# Designing an antibody against a HicA family toxin

The target is a HicA family addiction module toxin from an Actinomycetes bacterium: MVDPRFPSMKAKQLRRVIDRLGYVRARKGSGSHQTLKAPGRPTIVWAHHDGATLAPGLVHAVLCKQIGLDVEEALALLSKKGR

The starting antibody Fv, numbered sequentially along each chain, is: VH: EVQLEQSGAELMKPGASVKISCKATGYTRKIRHVEWIKQRPGHSLEWIGEIKPRSRTTYYNEKVKGKVTFTADASSNTAYMQLSSLTSEDSAVYYCARMQGNDAYWGQGTTLTVSS VL: DIELTQSPATLSVTPGDSVSLSCRASQSILILLHWYQQKSHESPRLLIKYGSQSVSGIPSRFSGSGSGTDFTLSINSVETEDFGVYFCQQNGDFYQTFGGGTKLDIK

Backbone model:
């Protein structure tokens, strides 16, 4: 199900949203992949592509599939009023 | 550790309906969603959709709209998939799975044969 | 929908050979790609998650690489138990999709 409320955005912008959820980088492994951890939340993996534009489906996948937010929580977080 | 146990094989006639179950056992507090996957003989895996058992929120692949209904009974840790108006195209193995975060658990599969 | 193209469709090898299997996504999915093995009459088995992360209980001869659109599964020194079909799966969109599979056969 495509949800038109999800925006495209730069990877850097989505990373700031992730950081506001309390995610911090765990000990660095090799390569470009980063393991991010937050208290009470699933561990996620992030590839570092600051300049990449992320399609809406990918923004949804990171927030709702990897992190596991409900859609309304994710949309609130993406809005400047929500968090 | 979570295990997913599916209901047994089904032999059905065209036009009928069937309901396949998927019961989670073990540390069931880790089950926040159940996904359903179809595989016809000699074909790749096809994602049908998912249900979040507590909220009963459902997401369907557009290709199965009107064919498939997901339900769940949180008290028994069981998810269900109902297929309606069966045709030979529905003959497949159906898997339930949980593929969120670092966990991947798959049921054993349920074979559905639709034969005239 | 994100299309996953796997190549080759079939790969015939002798035990002891090393092989690479390709999966290409029609748009960037970052690292949200997973590799599965499926043997005849069995459920898929997760081999590699998030493009390159190892999975507990999977032999170290399996490794993954790639991000964005191009991903590779490598098997160093194929063993007879490795023959079967290999699928990639993406979870980087509203819908999930699977590749068409690569069948690994004995030569």
């Amino acid at each position: 199900m495509v949800d038109p409320r999800f925006p495209s955005m730069k990877a850097k912008q989505l990373r700031r949203v992730i950081d506001r959820l309390g995610y911090v980088r765990a000990r660095k492994g090799s390569g470009s992949h980063q393991t991010l951890k937050a208290p009470g939340r699933p561990t996620i993996v992030w590839a570092h592509h600051d300049g990449a534009t992320l399609a809406p489906g990918l923004v949804h996948a990171v927030l709702c599939k990897q992190i596991g937010l409900d859609v309304e929580e994710a949309l609130a977080l993406l809005s400047k009023k929500g968090r | 550790e979570v295990q997913l146990e599916q209901s047994g094989a089904e032999l059905m006639k065209p036009g009928a309906s069937v309901k396949i179950s998927c019961k989670a056992t073990g540390y069931t507090r880790k089950i926040r969603h159940v996904e359903w996957i179809k595989q016809r003989p000699g074909h790749s895996l096809e994602w049908i959709g998912e249900i979040k058992p507590r909220s009963r929120t459902t997401y369907y692949n557009e290709k199965v709209k009107g064919k498939v209904t997901f339900t769940a009974d949180a008290s028994s840790n069981t998810a269900y998939m109902q297929l309606s108006s069966l045709t030979s195209e529905d003959s497949a193995v159906y898997y339930c799975a949980r593929m969120q975060g670092n966990d991947a658990y798959w049921g054993q599969g349920t074979t559905l044969t639709v034969s005239s | 929908d994100i299309e996953l193209t796997q190549s080759p469709a079939t790969l015939s090898v002798t035990p002891g050979d090393s092989v690479s299997l390709s999966c290409r996504a029609s748009q960037s999915i970052l690292i949200l790609l997973h590799w599965y093995q499926q043997k005849s009459h069995e459920s898929p088995r997760l081999l590699i998650k998030y493009g390159s992360q190892s999975v507990s209980g999977i032999p170290s001869r399996f490794s993954g690489s790639g991000s964005g659109t191009d991903f590779t599964l490598s098997i160093n020194s194929v063993e007879t138990e490795d023959f079967g079909v290999y699928f990639c799966q993406q979870n980087g969109d509203f819908y999930q999709t699977f590749g068409g599979g690569t069948k690994l056969d004995i030569k």

All structures and binding outcomes here are computational predictions, and none has been measured.

## 1. Light-chain Y50F/D93Y

Light-chain Y50, in CDR-L2, rests against target V45, while D93, in CDR-L3, grazes target G57, H60, A61 and K65. What happens if one loses its hydroxyl and the other becomes aromatic?

Predicted binding is sharply reduced, and no reliable pose emerges. Tyrosine may crowd the target helix, though either replacement could be responsible.

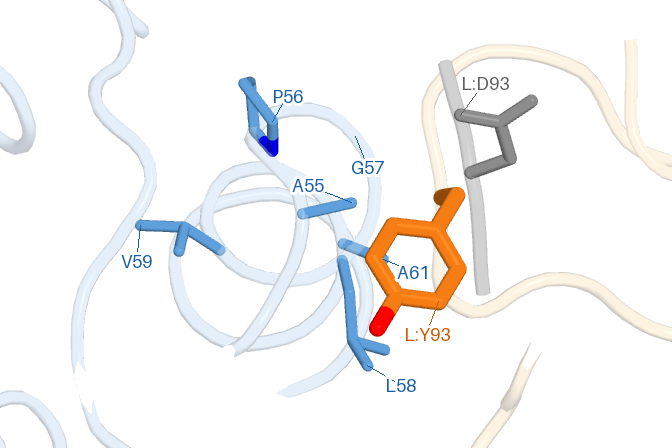
Light-chain D93Y overlaid on the parent pose near target G57, L58 and A61, with the old side chain gray, the new one orange and target residues blue. These views use one predicted model apiece and draw its polar contacts as dashes; the discussion ignores those that don't recur across predictions.

## 2. Heavy-chain E50W and light-chain F94S

Heavy-chain E50, in CDR-H2, brushes target K65. Light-chain F94 nestles among target M1, V2, D3, F6, P56, G57 and H60. Can the interface trade one aromatic ring for another elsewhere?

This mutant comes out far behind in the prediction, without a convincing pose. Losing extensive packing and removing an acid near a lysine are both plausible costs.

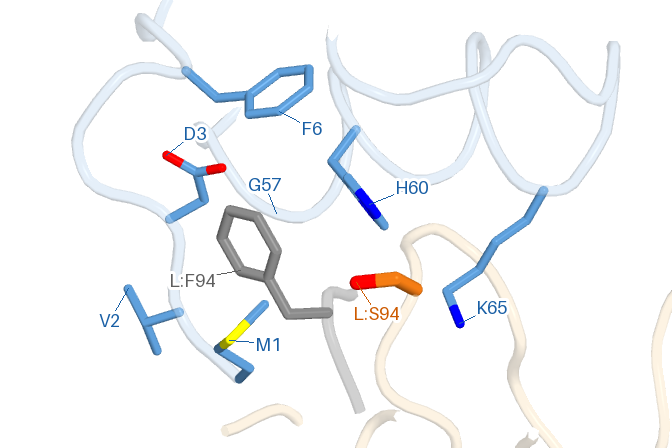
Light-chain F94S overlaid on the parent pose beside target V2, F6 and H60.

## 3. Heavy-chain R32K and light-chain I31S

Heavy-chain R32, in CDR-H1, just reaches target P42, and light-chain I31, in CDR-L1, lies against target H33, V45 and A47. How do smaller side chains fare?

The pair is predicted to boost binding and becomes the parent sequence. K32 has no steady contact, S31 only skims its neighbors, and light-chain Y50 leaves target V45. However, heavy-chain G101 gains a backbone hydrogen bond with target K65, and light-chain L32 meets target A61 and V62. Together, the replacements may let the antibody settle closer to that helix.

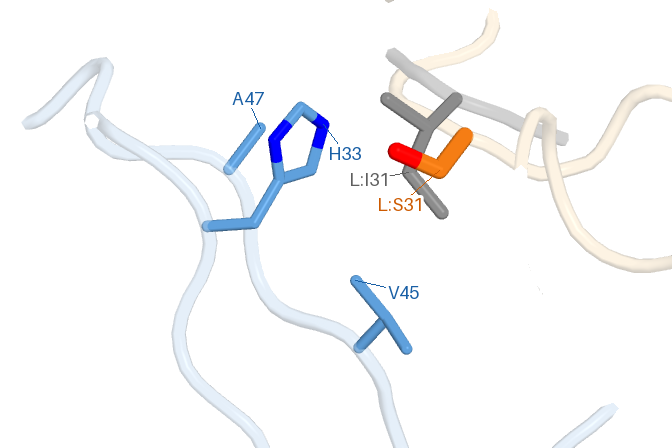
Light-chain I31S beside target H33, V45 and A47.

## 4. Heavy-chain Y59R and light-chain S31D

Heavy-chain Y59 leans on target M1, while light-chain S31 lightly touches target H33, V45 and A47. Do charges suit these sites?

They are expected to hurt considerably. D31 remains peripheral, but R59 sits near the positive target K65, suggesting repulsion. The heavy-chain G101 hydrogen bond also disappears.

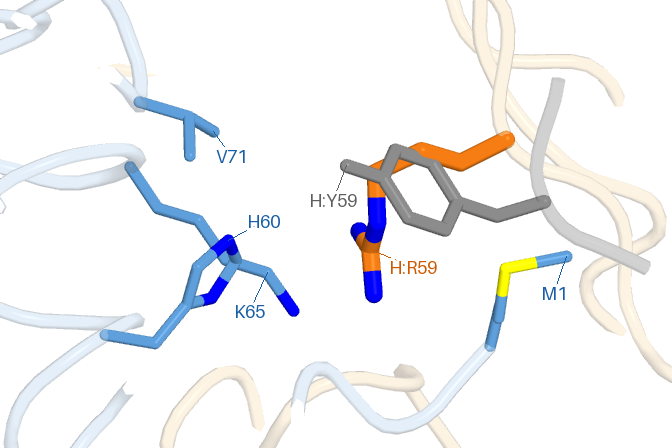
Heavy-chain Y59R with target M1, H60 and K65.

## 5. Light-chain L30I/N91S

Light-chain L30 contacts target L54 and L58, and N91 hydrogen-bonds to target K65. Are these modest replacements tolerated?

Predicted binding falls steeply. I30 shifts toward target A47 and H48 while keeping L58, and S91 only grazes target A61. Heavy-chain G101 and light-chain D93 lose their backbone bonds to target K65. The loops may have shifted, but neither replacement can be singled out.

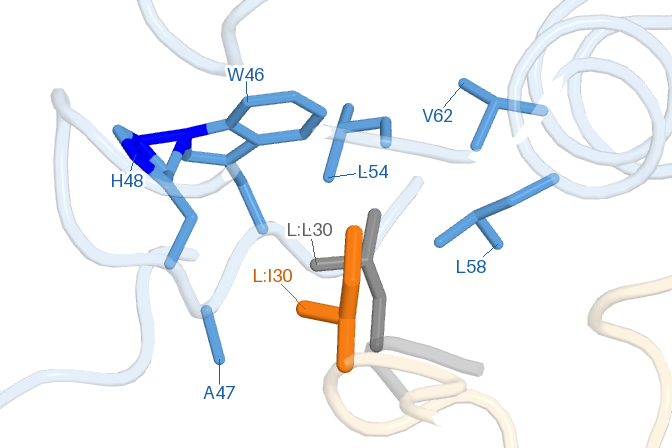
Light-chain L30I among target A47, H48, L54 and L58.

## 6. Light-chain F94N

Light-chain F94 bridges the target's N-terminal segment and the helix carrying P56, G57 and H60. Can asparagine do the same job?

This lone replacement is expected to reduce affinity greatly, leaving no dependable pose. A small polar group probably cannot fill the space the ring occupies, which also fits the F94S mutant.

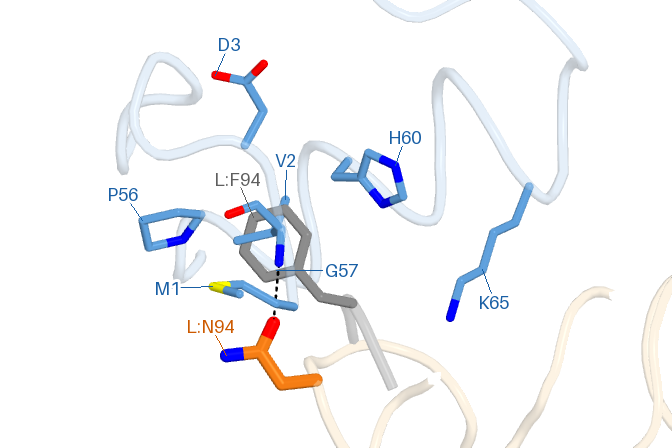
Light-chain F94N near target V2, P56 and H60.

## 7. Light-chain I29M/Y50T

Light-chain I29 brushes target L58, and Y50 now rests on target Q66. What do methionine and threonine offer?

The prediction puts this mutant far behind. M29 makes no lasting contact, T50 scarcely reaches the target, and light-chain L32 loses target A61 and V62. New heavy-chain contacts with target C64, D70 and V71 apparently cannot compensate.

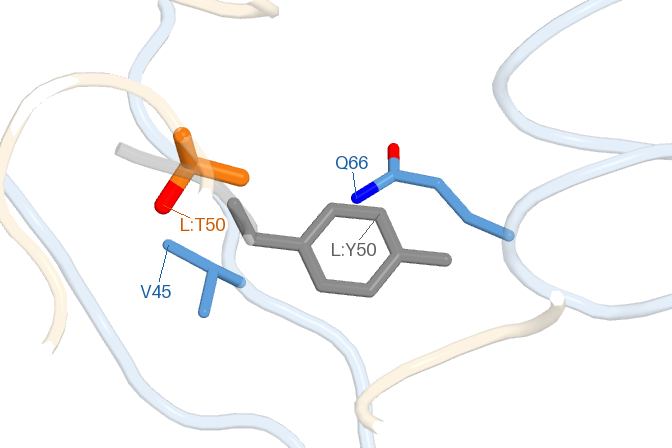
Light-chain Y50T beside target V45 and Q66.

## 8. Light-chain S28G/D93E

Light-chain S28 grazes target L58, while D93 forms a backbone hydrogen bond with target K65. Does it matter if one shrinks and the other lengthens?

The pair is predicted to diminish binding severely, and the pose becomes uncertain. The contacts do not explain why, although altered loop shape is possible.

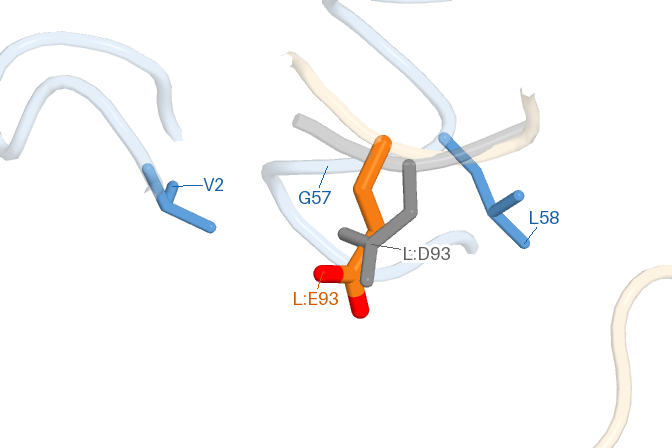
Light-chain D93E near target V2, G57 and L58.

## 9. Light-chain S28R/Y95D

Light-chain S28 sits at the edge of target L58, and Y95 lies against target M1. How are charges received here?

Predicted binding is greatly reduced, with no credible pose. Both neighbors have nonpolar side chains, so either charge may be poorly accommodated.

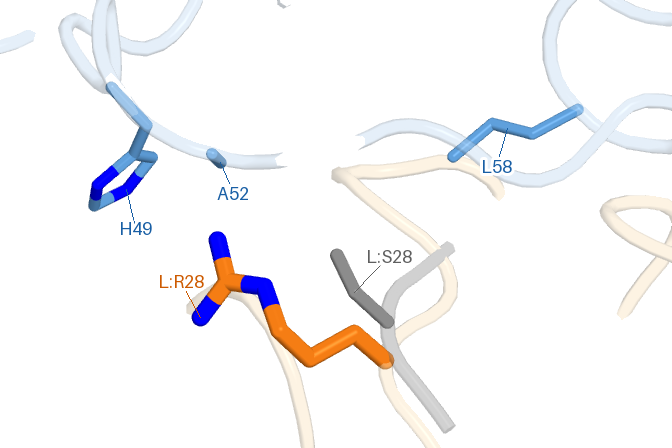
Light-chain S28R overlaid on the parent pose near target H49, A52 and L58.

## 10. Light-chain N91A

Light-chain N91 both presses against target K65 and hydrogen-bonds to it. What follows if only a methyl group remains?

Predicted binding is improved, and N91A joins the parent sequence. A91 hardly touches the target, but heavy-chain K52 gains hydrogen bonds to the backbone of target C64 and L69, and heavy-chain T57 meets target V71. Trimming may let the heavy chain seat better. The N91S mutant's setback therefore more likely reflects serine's polarity or the accompanying L30I than the lost asparagine bond.

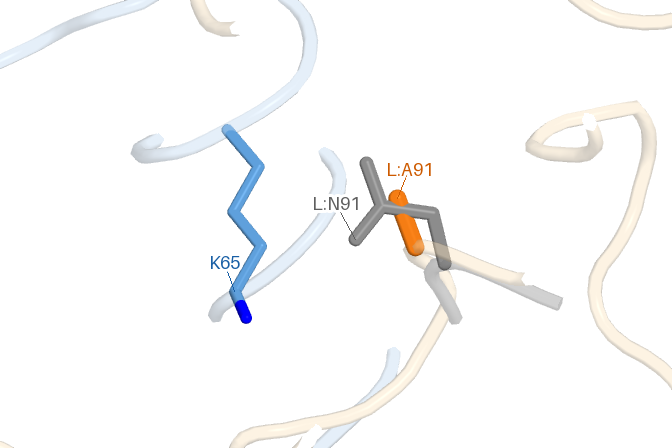
Light-chain N91A beside target K65.

## 11. Heavy-chain K52Y and light-chain Y95L

Heavy-chain K52 bonds to the backbone of target C64 and L69, and light-chain Y95 now contacts target V2. How do tyrosine and leucine compare?

The pair is expected to enhance affinity, and both replacements are carried forward. Y52 packs against target C64 and V71, and L95 against target M1, which heavy-chain W47 also reaches. Target K65 gains a hydrogen bond from heavy-chain H33 and a salt bridge with heavy-chain E35. These gains seem to outweigh several lost contacts, though the credit cannot be divided.

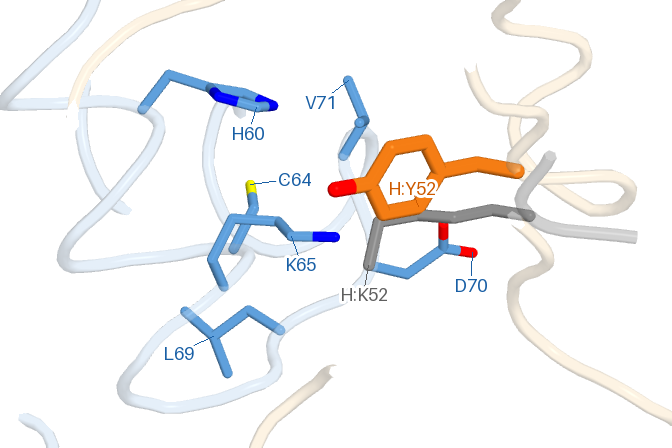
Heavy-chain K52Y with target C64, K65, L69 and V71.

## 12. Heavy-chain N102D and light-chain G92F

Heavy-chain N102, in CDR-H3, contacts target P42, while light-chain G92 skims target G57, L58 and A61. What do an acid and a ring contribute?

This mutant comes out behind in the prediction. D102 adds a hydrogen bond to the backbone of target T43, and F92 reaches target L58. Yet heavy-chain H33 loses its bond to target K65, and heavy-chain S55 releases target D70 and V71. Local gains may come at the expense of the overall fit.

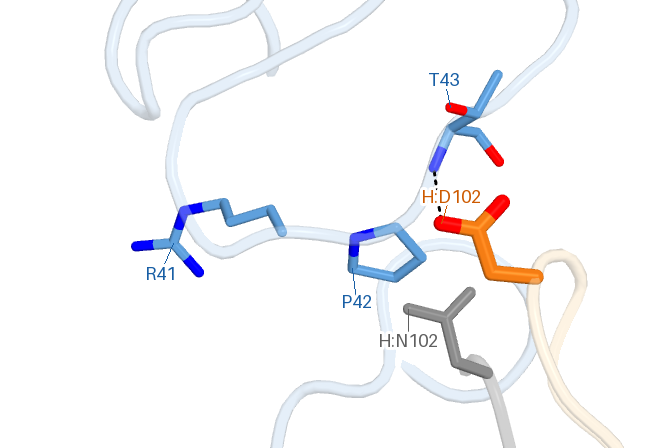
Heavy-chain N102D beside target R41, P42 and T43.

## 13. Light-chain L32I

Light-chain L32 sits against target A61 and Q66. Does the position of its branch matter?

Predicted binding is essentially unchanged, so the parent sequence stays. I32 keeps both contacts and adds target V62, suggesting that either hydrophobic shape fits.

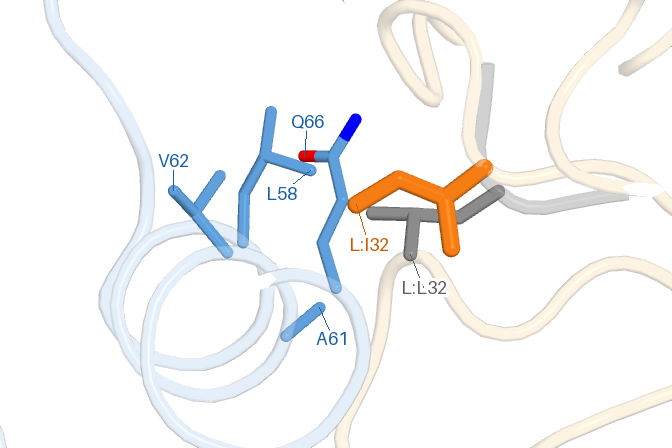
Light-chain L32I among target A61, V62 and Q66.

## 14. Heavy-chain Q100L and light-chain L32I

Heavy-chain Q100 touches target G68 and hydrogen-bonds to the backbone of target C64 and L69. What if it becomes leucine while light-chain L32, beside target A61 and Q66, again becomes isoleucine?

The prediction is about level with the parent sequence, and neither replacement is kept. I32 behaves as before, while L100 lies against target K65 and G68. Packing may offset the lost hydrogen bonds.

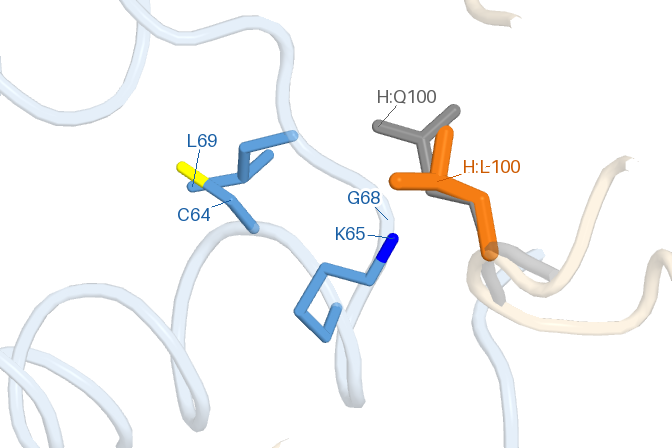
Heavy-chain Q100L near target C64, K65, G68 and L69.

## 15. Light-chain L32K

Can lysine take over the contacts light-chain L32 makes with target A61 and Q66?

It is expected to hurt badly, and no trustworthy pose remains. Since isoleucine is tolerated, the likely problem is placing a charge against a largely nonpolar patch close to target K65.

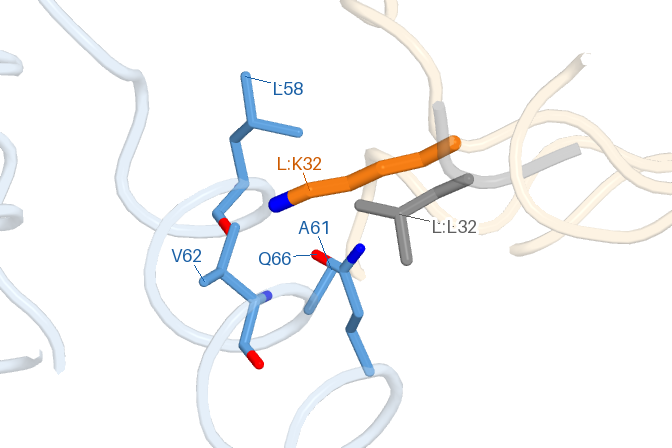
Light-chain L32K overlaid on the parent pose near target A61, V62 and Q66.

## What the predictions favor

The best design is mutant 11, carrying heavy-chain R32K/K52Y and light-chain I31S/N91A/Y95L. It has a confidently modelled interface and comes out far ahead of the start in predicted binding.

Its sequence is: VH: EVQLEQSGAELMKPGASVKISCKATGYTRKIKHVEWIKQRPGHSLEWIGEIYPRSRTTYYNEKVKGKVTFTADASSNTAYMQLSSLTSEDSAVYYCARMQGNDAYWGQGTTLTVSS VL: DIELTQSPATLSVTPGDSVSLSCRASQSILSLLHWYQQKSHESPRLLIKYGSQSVSGIPSRFSGSGSGTDFTLSINSVETEDFGVYFCQQAGDFLQTFGGGTKLDIK

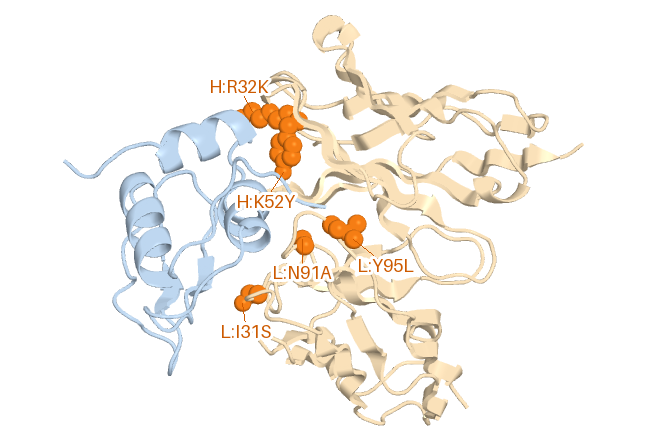
The final complex, with the target pale blue, the antibody pale orange and side chains that differ from the start as orange spheres.

The predictions favor surrounding target K65 with acidic and polar partners: heavy-chain E35, E50 and H33, supported by the CDR-H3 backbone and light-chain Y50. Nearby, light-chain position 91 does best with a small alanine.

Around this polar center, they favor hydrophobic packing. Light-chain F94 supplies a ring between the target's N-terminus and helix, and light-chain position 32 takes leucine or isoleucine against target A61. Heavy-chain Y52 covers target C64 and V71, while heavy-chain W47 and Y59 join light-chain L95 around target M1.

The clearest things to avoid are a small polar residue at light-chain 94 and lysine at light-chain 32. Paired replacements also argue, less firmly, against positive charge near target K65, an acid at light-chain 95, and disturbing light-chain Y50 or D93.